# Nanobody replacements against the y4qH LuxR-type domain

The target is the HTH LuxR-type domain of the putative HTH-type transcriptional regulator y4qH from Sinorhizobium fredii.

Target sequence: AVQKIPALSLREKECVLWVARGKSSWDIGVIMRISENTVNFHIKNVMRKLGTSSRTVAAIKAISLG

Starting nanobody binder, numbered sequentially along the chain: EVQLLESGGGEVQPGGSLRLSCAASGFTVSSYDMSWYRQAPGKQREWVSIIDDDGVIVYAESVKGRFTISRDNAKNTLYLQMSSLRAEDTAVYYCARIDLGRPSSSRKLAILYWGQGTLVTVKP

In silico complex, binder last:
């Protein structure tokens, strides 16, 4: 049974913190100097790892883990 | 010194309601991201609801439509109004203040300041 949340990559953690601060994927792409599509890829991975269809909920769940 | 003190827990029948309170001291509740978490015996602590410093509210899917988070700035107190309670809601409920980490530092996503918790028991 899946009891643990998989570890987030450094890029995924960075994206999550910007999402938690209310930034759009476009804004995050500008900040991190990567494409918006790449940001969305990272966020979708976090959403999959944390079992949610909401990027806001994903960010909250990620920060809840510390 | 940051302190959070939860109250309002107790035993309730299925379908019942309770209001939890979290009295904060050492900081102003409305200036921070404030949240409720819960932990059932033998399980990991799980997020329930958050109200950010701008007043934006988010709920975990399992409680949406049944729980309402709010705050009273005059009393420096965070609330969780729970209704339509189910056996699965039985848990120790914790109030927390969330200090988000800086995105570029990568060491910690957040620092959480916890209360002592208040027990909610929904009878079978």
């Amino acid at each position: 049974a899946v009891q643990k949340i998989p570890a987030l990559s450094l890029r995924e953690k960075e994206c999550v913190l910007w999402v938690a601060r209310g930034k759009s994927s476009w804004d995050i792409g500008v900040i991190m100097r990567i494409s918006e599509n790449t940001v969305n890829f990272h966020i979708k991975n976090v959403m999959r790892k944390l079992g949610t269809s909401s990027r806001t909920v994903a960010a909250i769940k990620a920060i809840s883990l510390g | 010194e940051v302190q959070l003190l939860e109250s309002g827990g107790g035993e309730v029948q299925p379908g019942g309601s309770l209001r939890l309170s979290c009295a904060a001291s050492g900081f102003t509740v409305s200036s921070y991201d404030m949240s409720w978490y819960r932990q059932a015996p033998g399980k990991q602590r799980e997020w329930v609801s958050i109200i950010d410093d701008d007043g934006v509210i988010v709920y975990a899917e399992s409680v949406k439509g049944r729980f309402t988070i709010s705050r009273d700035n005059a009393k420096n107190t965070l609330y969780l109004q729970m209704s339509s309670l189910r056996a699965e809601d039985t848990a120790v409920y914790y109030c927390a203040r969330i200090d988000l980490g800086r995105p570029s530092s990568s060491r910690k996503l957040a620092i959480l300041y916890w209360g002592q918790g208040t027990l909610v028991t929904v009878k079978p």

Every structure and binding outcome here comes from prediction, and none has been measured.

## p.Val58Tyr, p.Leu100Trp and p.Leu109Glu

Are p.Val58Tyr, p.Leu100Trp and p.Leu109Glu together a good idea or a bad idea for binding? A bad idea; predicted binding drops sharply.

In the starting design, the first parent, CDR2 Val58 rests on target Thr56 and Ile60. In CDR3, Leu100 meets target Ala20, Arg21 and Ile63, while Leu109 meets target Lys13, Leu17, Ala62 and Ile63. The candidate cannot be placed reliably on the target. Extra bulk or a buried charge could disturb this largely nonpolar packing, but the causes cannot be separated. The parent stays.

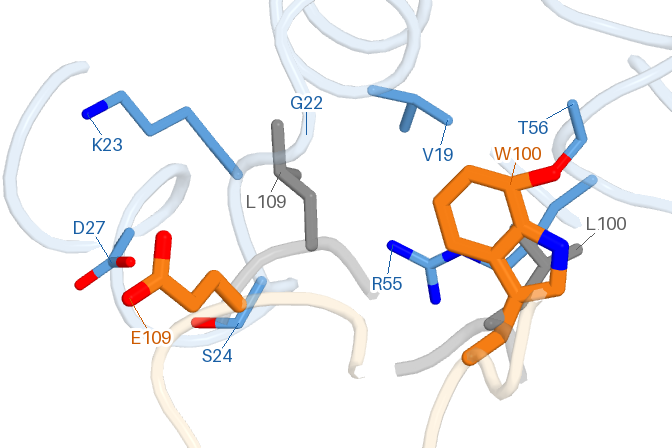
Binder p.Leu100Trp and p.Leu109Glu near target Val19, Lys23 and Arg55, with the old binder overlaid on the new pose, old side chains gray, new ones orange and target residues blue. These views use one predicted model apiece and draw its polar contacts as dashes; the discussion ignores those that don't recur across predictions.

## p.Arg107Gly and p.Leu112Phe

Is binding diminished in the candidate with p.Arg107Gly and p.Leu112Phe? No, it is predicted to be about the same.

CDR3 position 107 makes no lasting contact as arginine or glycine. Nearby, Leu112 only grazes target Ile63, whereas the larger Phe112 lies against Ile63 and Ser64. Binder Leu109 meanwhile loses target Ala62. Neither replacement is kept.

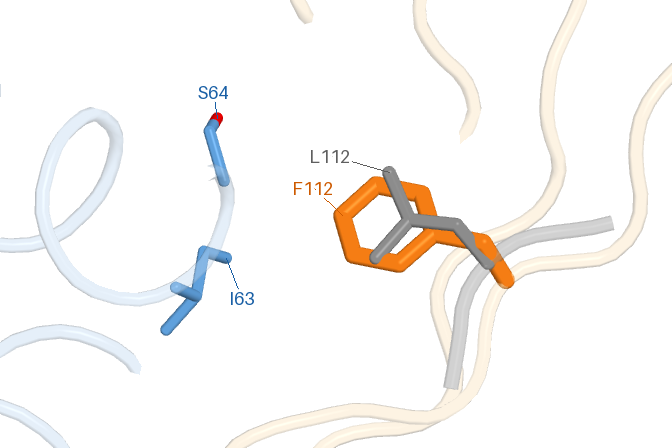
Binder p.Leu112Phe beside target Ile63 and Ser64.

## p.Asp33Tyr and p.Leu112Phe

How would you describe the impact of p.Asp33Tyr and p.Leu112Phe on binding? Slightly positive, according to the prediction.

CDR1 Asp33 has no stable partner, but Tyr33 hydrogen-bonds to the backbone of target Ala20, presumably thanks to its longer reach. Phe112 again settles on target Ile63. Since Phe112 brings no gain alongside Gly107, Tyr33 is the likelier contributor, though it is not tested alone. This candidate becomes the parent.

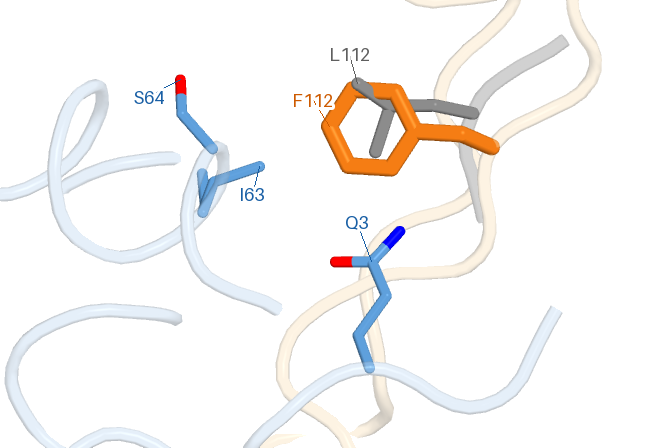
Binder p.Leu112Phe with target Gln3, Ile63 and Ser64.

## p.Gly101Tyr and p.Leu109His

Is pairing p.Gly101Tyr with p.Leu109His a good idea or a bad one? A bad one; modelled binding falls steeply.

In the parent's CDR3, the Gly101 backbone hydrogen-bonds to target Arg21, and Leu109 nestles among target Lys13, Leu17, Ala62, Ile63 and Gly66. No trustworthy complex emerges for the candidate. Tyrosine may restrict a turn that glycine allows, or polar histidine may suit the leucine's site poorly. The parent is retained.

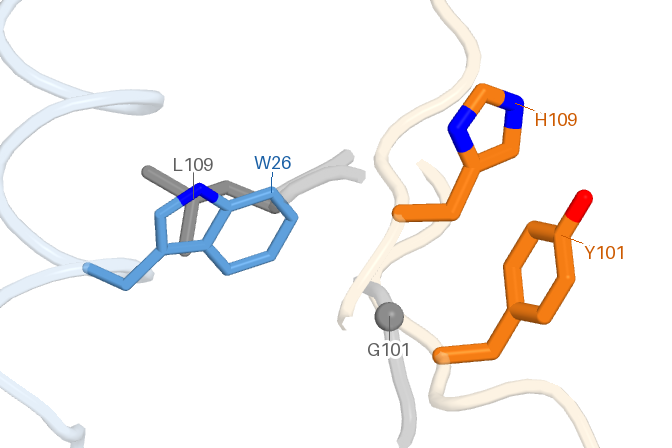
Binder p.Leu109His and p.Gly101Tyr with target Trp26, the old binder overlaid on the new pose.

## p.Asp52Phe, p.Ile57Thr and p.Ile111Lys

Is binding diminished by p.Asp52Phe, p.Ile57Thr and p.Ile111Lys? No; it is predicted to be enhanced.

In CDR2, Asp52 makes no consistent contact, while Phe52 leans on target Ile60. Positions 57 in CDR2 and 111 in CDR3 have no regular partner before or after. Covering a hydrophobic side chain with an aromatic ring is a plausible explanation, although the gain belongs to the trio. All three pass into the new parent.

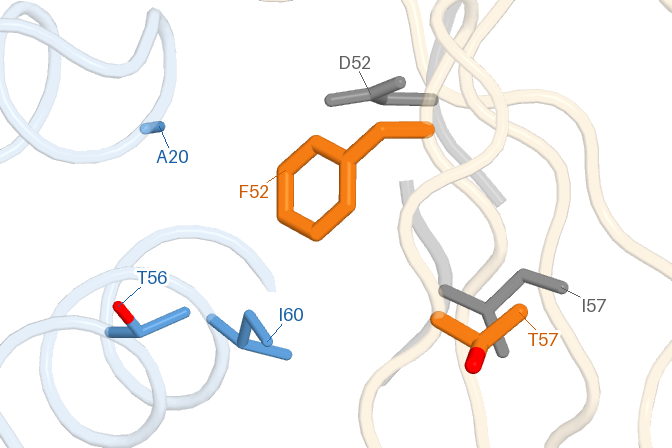
Binder p.Asp52Phe and p.Ile57Thr with target Ala20, Thr56 and Ile60.

## p.Val58Asn and p.Arg102Thr

Good idea or bad idea for binding: p.Val58Asn with p.Arg102Thr? Bad idea; computed affinity drops.

Val58 covers target Thr56 and Ile60, but Asn58 touches Val57 instead. CDR3 position 102 only skims target Leu17 and Arg21 either way. Binder Glu61 gains a salt bridge to target Lys61, while binder Leu100 and Leu109 lose target Leu17 and Ala62, respectively. A polar amide may be a poorer cover for this patch than valine. The parent stands.

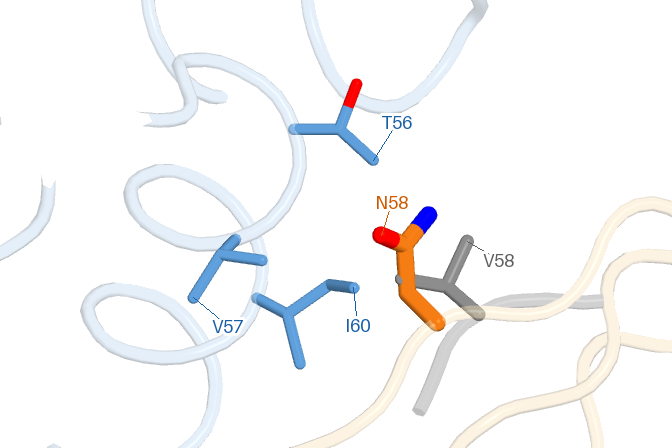
Binder p.Val58Asn near target Thr56, Val57 and Ile60.

## p.Val58Phe, p.Arg107Gly and p.Lys108Ser

What impact do p.Val58Phe, p.Arg107Gly and p.Lys108Ser have on binding? A negligible one, the prediction suggests.

Phe58 covers target Thr56 and Ile60 just as valine does, preserving the nonpolar contact. CDR3 positions 107 and 108 remain without firm partners. Binder framework residues Gln44 and Arg45 pick up contacts, and Leu100 loses target Leu17. Nothing is carried forward.

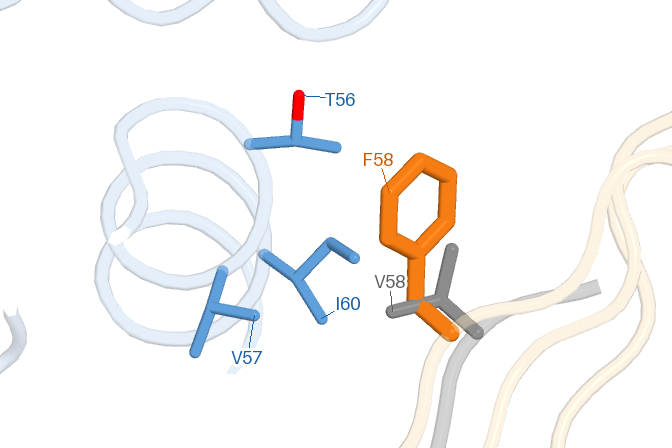
Binder p.Val58Phe near target Thr56, Val57 and Ile60.

## p.Val58Phe and p.Ser104Pro

Is binding diminished in the candidate carrying p.Val58Phe and p.Ser104Pro? Probably, though the prediction leaves some doubt.

Phe58 retains target Thr56 and Ile60. In CDR3, Pro104 brushes target Glu14, where serine has no lasting contact. The loop's contacts shift: Leu100 gains a backbone hydrogen bond to target Arg21 but loses target Leu17, and Pro103 leaves that arginine. Proline's rigidity may cause this rearrangement. The parent is unchanged.

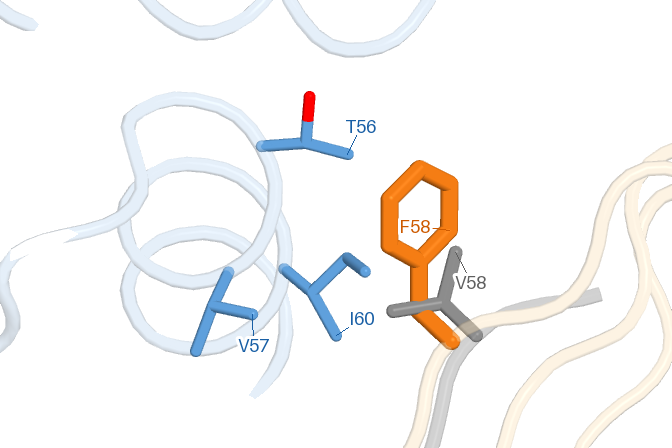
Target Thr56, Val57 and Ile60 around binder p.Val58Phe.

## p.Val58Phe, p.Ser104Pro and p.Arg107Gly

Is combining p.Val58Phe, p.Ser104Pro and p.Arg107Gly a good idea or a bad idea? Neither, really. Predicted binding holds steady.

Phe58 and Pro104 make the same contacts as in the previous candidate. The only added replacement, Gly107, lightly touches target Lys13 and Gly66, which arginine does not. It seems to cancel the probable penalty, perhaps by giving a proline-stiffened loop some freedom. The parent still stays.

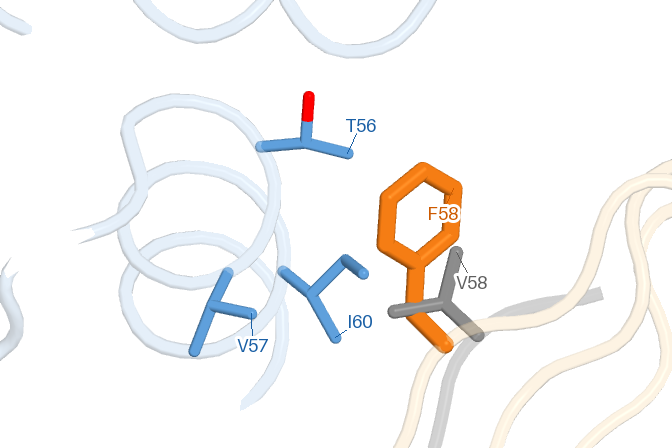
Binder p.Val58Phe alongside target Thr56, Val57 and Ile60.

## p.Leu100Tyr and p.Phe112Leu

How would you describe the effect of p.Leu100Tyr and p.Phe112Leu on binding? Strongly negative, as modelled.

The parent's Leu100 fits among target Leu17, Ala20, Arg21 and Ile63, and Phe112 covers target Ile63 and Ser64. The candidate has no dependable binding arrangement. The starting design accommodates Leu112, so suspicion falls on Tyr100, which, like tryptophan, may be too bulky there. Both replacements are dropped.

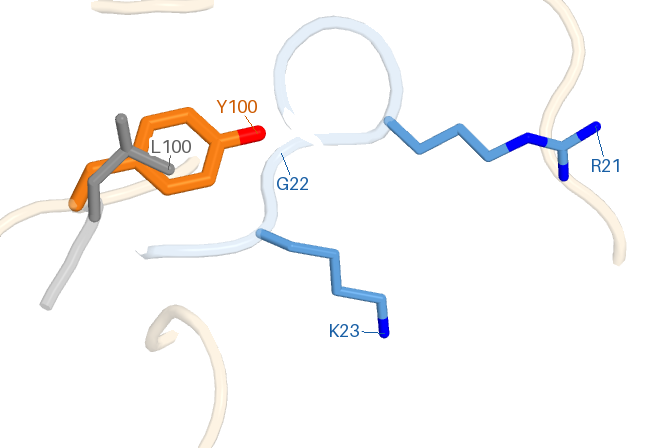
Binder p.Leu100Tyr with target Arg21, Gly22 and Lys23, the old binder overlaid on the new pose.

## p.Tyr33Asp, p.Phe52Asp and p.Ser104Pro

Do p.Tyr33Asp, p.Phe52Asp and p.Ser104Pro diminish binding? Yes, it is predicted to be greatly diminished.

The aspartates displace the tyrosine that bonds to target Ala20 and the phenylalanine that covers target Ile60, while Ser104 has no firm contact to lose. The candidate's position on the target is uncertain. Short, charged side chains probably cannot do the rings' work, though proline may contribute too. The parent remains.

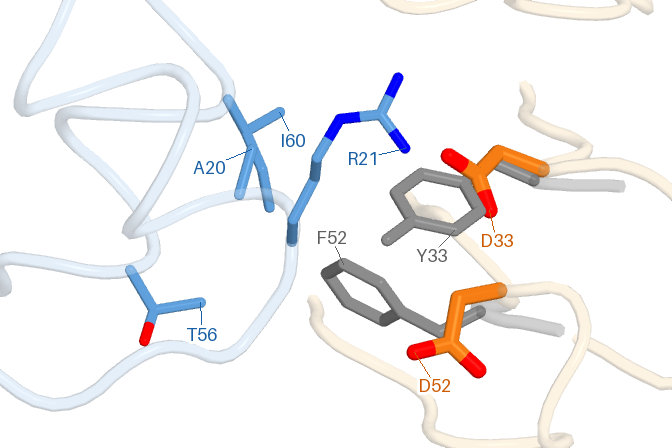
Binder p.Phe52Asp and p.Tyr33Asp with target Ala20, Arg21, Thr56 and Ile60.

## p.Gly101Met, p.Arg107Glu, p.Ala110Trp and p.Phe112Leu

Are p.Gly101Met, p.Arg107Glu, p.Ala110Trp and p.Phe112Leu a good or a bad combination? A bad one; expected affinity declines.

Within CDR3, Ala110 hardly reaches target Ile63, whereas Trp110 spreads over target Lys13, Val16, Ile63 and Gly66 and hydrogen-bonds to the Ile63 backbone. However, Met101 loses glycine's bond to target Arg21, Leu112 only grazes target Ile63, and Glu107 finds no partner. Binder Val58 also loses target Thr56 and Ile60, and Leu100 loses target Ile63. These losses apparently outweigh the tryptophan's contacts, and the parent is kept.

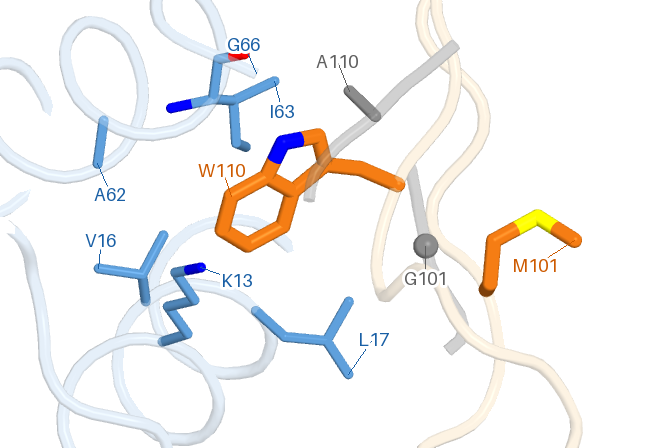
Binder p.Ala110Trp and p.Gly101Met with target Lys13, Val16, Leu17 and Ile63.

## p.Ser104Pro and p.Arg107Gly

What is the impact of p.Ser104Pro and p.Arg107Gly on binding? Negligible, going by the prediction.

Neither original residue engages the target steadily. Pro104 now rests on target Glu14 and Gly107 skims target Lys13 and Gly66, while Pro103 loses target Arg21. The pair fares alike with or without Phe58, suggesting that valine and phenylalanine serve about equally there. The parent carries on.

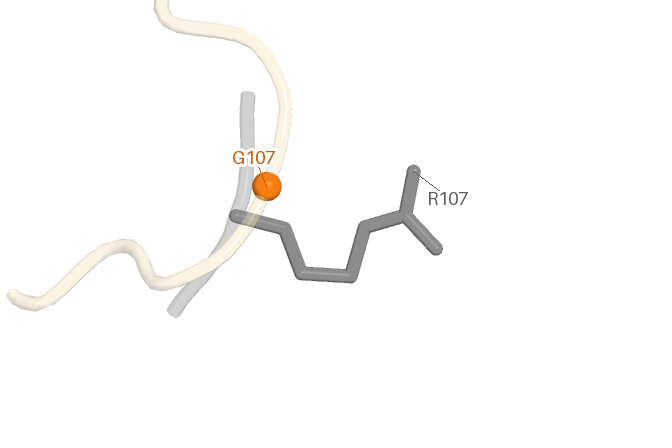
Binder p.Arg107Gly, with no target residue near enough to draw.

## p.Arg107Phe and p.Leu109Tyr

Is binding diminished with p.Arg107Phe and p.Leu109Tyr? Yes, computed binding is weaker.

Phe107 reaches target Glu14, unlike arginine. Tyr109 keeps most of leucine's partners, loses target Gly66 and hydrogen-bonds to the backbone of target Ala62. Elsewhere, binder Val58, Leu100 and Pro103 lose target Ile60, Ile63 and Arg21, respectively. The rings may gain their contacts by nudging other residues out of place. Neither is adopted.

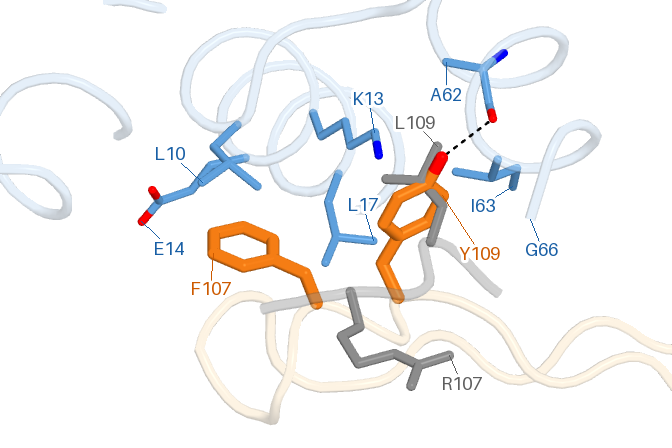
Binder p.Leu109Tyr and p.Arg107Phe with target Lys13, Glu14, Leu17, Ala62 and Ile63.

## p.Val58Asn and p.Lys108Ser

Is p.Val58Asn plus p.Lys108Ser a good idea or a bad idea? A mildly bad one; predicted binding slips slightly.

Asn58 keeps valine's contact with target Ile60 but not Thr56, and position 108 stays unengaged. Framework Trp47 loses target Val57, although Tyr33 and Phe52 add packing on target Ala20 and Thr56. The result again suggests a nonpolar preference at binder position 58. The parent holds.

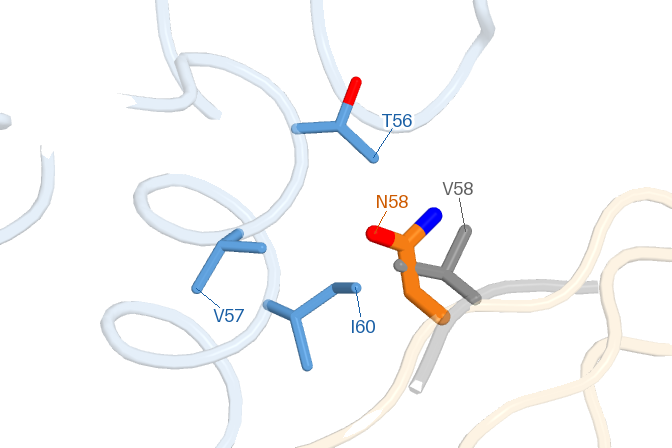
Target Thr56, Val57 and Ile60 around binder p.Val58Asn.

## p.Phe52Trp and p.Ala110Ile

How would you describe the impact of p.Phe52Trp and p.Ala110Ile? Severely negative for predicted binding.

In the parent, Phe52 sits on target Ile60 and Ala110 just reaches target Ile63. Both replacements add hydrophobic bulk, and no convincing complex results. Crowding is possible, but position 110 accommodates the larger tryptophan in another candidate, so size alone would not explain a problem there. Both are discarded.

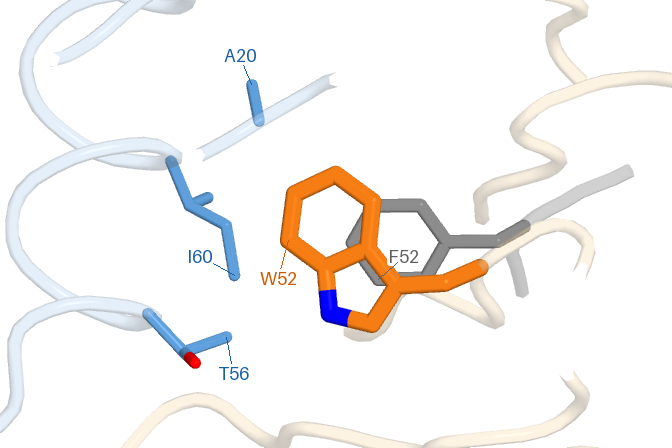
Binder p.Phe52Trp with target Ala20, Thr56 and Ile60.

## p.Val58Phe, p.Ile98Leu, p.Ser104Pro and p.Arg107Gly

Is binding diminished by p.Val58Phe, p.Ile98Leu, p.Ser104Pro and p.Arg107Gly? No; it is slightly enhanced in the prediction.

Phe58 adds target Val57 to valine's partners, Pro104 meets target Glu14, and Gly107 brushes target Lys13. Framework Trp47 gains target Lys61. Those three replacements are neutral together on this same parent, so CDR3 Leu98 appears to tip the balance. Yet it touches target Ile63 less than isoleucine does, so its own contacts do not explain the gain. All four enter the new parent.

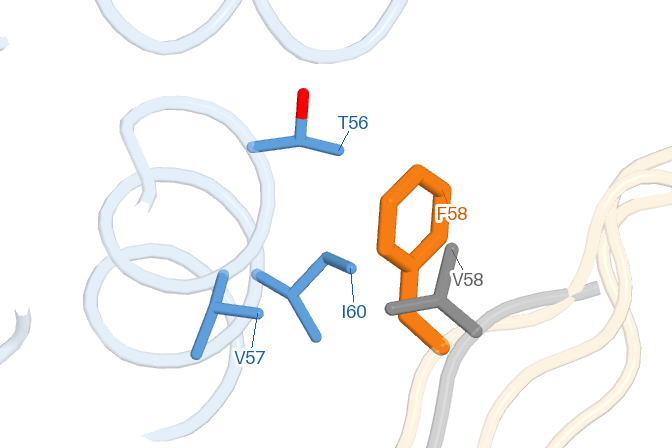
Binder p.Val58Phe with target Thr56, Val57 and Ile60.

## p.Ser31Asn and p.Asp54Ser

Good idea or bad idea for binding: p.Ser31Asn with p.Asp54Ser? Good idea; predicted affinity rises.

Neither CDR1 position 31 nor CDR2 position 54 holds a target contact before or after. Binder Tyr33 gains packing on target Ala20, and Phe58 loses target Val57. These small shifts leave the improvement unexplained, though altered loop shape or the removal of a negative charge could matter. This candidate becomes the parent.

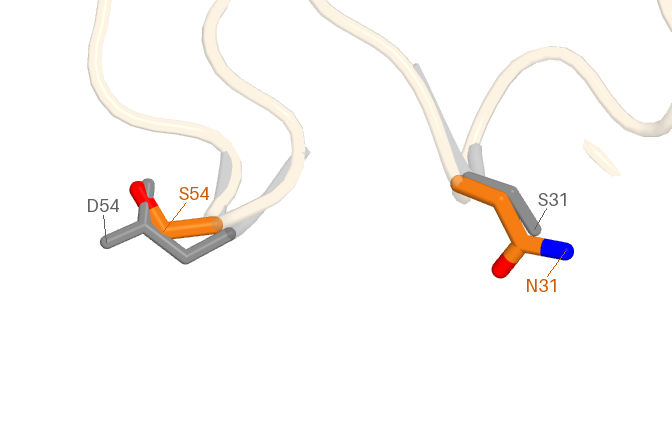
Binder p.Ser31Asn and p.Asp54Ser, with no target residue near enough to draw.

## p.Phe52Lys, p.Thr57Ile, p.Phe58Asn and p.Pro104Ser

What impact do p.Phe52Lys, p.Thr57Ile, p.Phe58Asn and p.Pro104Ser have on binding? A negative one, by the prediction.

Lys52 trades phenylalanine's packing on target Thr56 and Ile60 for a hydrogen bond to the target Ala20 backbone. Asn58 still touches target Thr56 and Ile60, Ser104 adds a hydrogen bond to its contact with target Glu14, and binder position 57 remains unengaged. The new polar bonds seem not to repay the loss of aromatic cover. The parent stays.

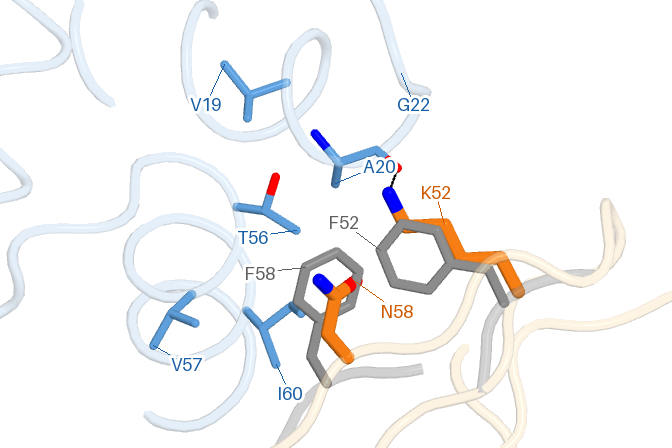
Binder p.Phe52Lys and p.Phe58Asn with target Ala20, Thr56, Val57 and Ile60.

## The resulting design

The best design overall is the candidate that adds p.Ser31Asn and p.Asp54Ser. It inherits p.Asp33Tyr, p.Asp52Phe, p.Ile57Thr, p.Val58Phe, p.Ile98Leu, p.Ser104Pro, p.Arg107Gly, p.Ile111Lys and p.Leu112Phe. It is predicted to bind far better than the starting design, with moderate confidence in the modelled interface.

Final sequence: EVQLLESGGGEVQPGGSLRLSCAASGFTVSNYYMSWYRQAPGKQREWVSIIFDSGVTFYAESVKGRFTISRDNAKNTLYLQMSSLRAEDTAVYYCARLDLGRPPSSGKLAKFYWGQGTLVTVKP

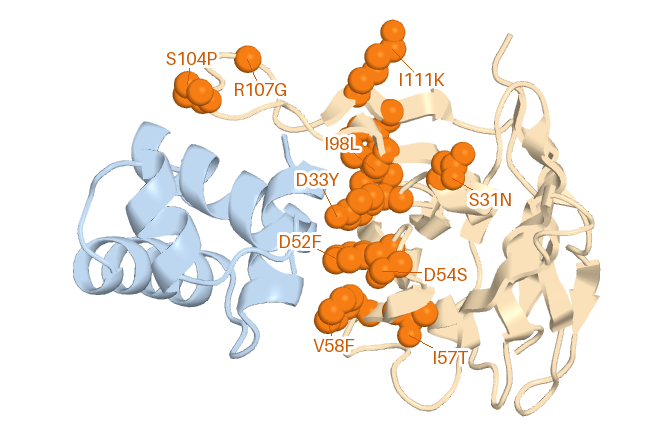
The whole final complex, with the target pale blue, the binder pale orange and side chains that differ from the start as orange spheres.

## What this target wants from a binder

The predictions favor nonpolar cover of the target's helical surface at Thr56, Val57 and Ile60, supplied by binder Trp47, Ile50, Phe52 and either valine or phenylalanine at 58. They also favor leucines at binder positions 100 and 109, which bridge target Ile63 and the helix bearing Lys13, Leu17, Ala20 and Arg21. Around them, binder Pro103 covers target Leu17 and Trp18, Pro104 meets target Glu14, and Phe112 rests on target Ile63.

The favored design supports this packing with hydrogen bonds from binder Tyr33 to the target Ala20 backbone, from Tyr37 to target Ser64, and from the backbones of Leu100 and Gly101 to target Arg21. Proline at binder position 104 appears to do better with glycine at 107.

The predictions disfavor candidates with aromatic rings at binder position 100, larger residues in place of Gly101, or glutamate, histidine or tyrosine at 109. The same goes for asparagine at 58 and for aspartate, lysine or tryptophan at 52. Each of these arrives with other replacements, so individual blame remains an inference. New contacts that come at the expense of the central nonpolar packing tend to leave predicted binding weaker.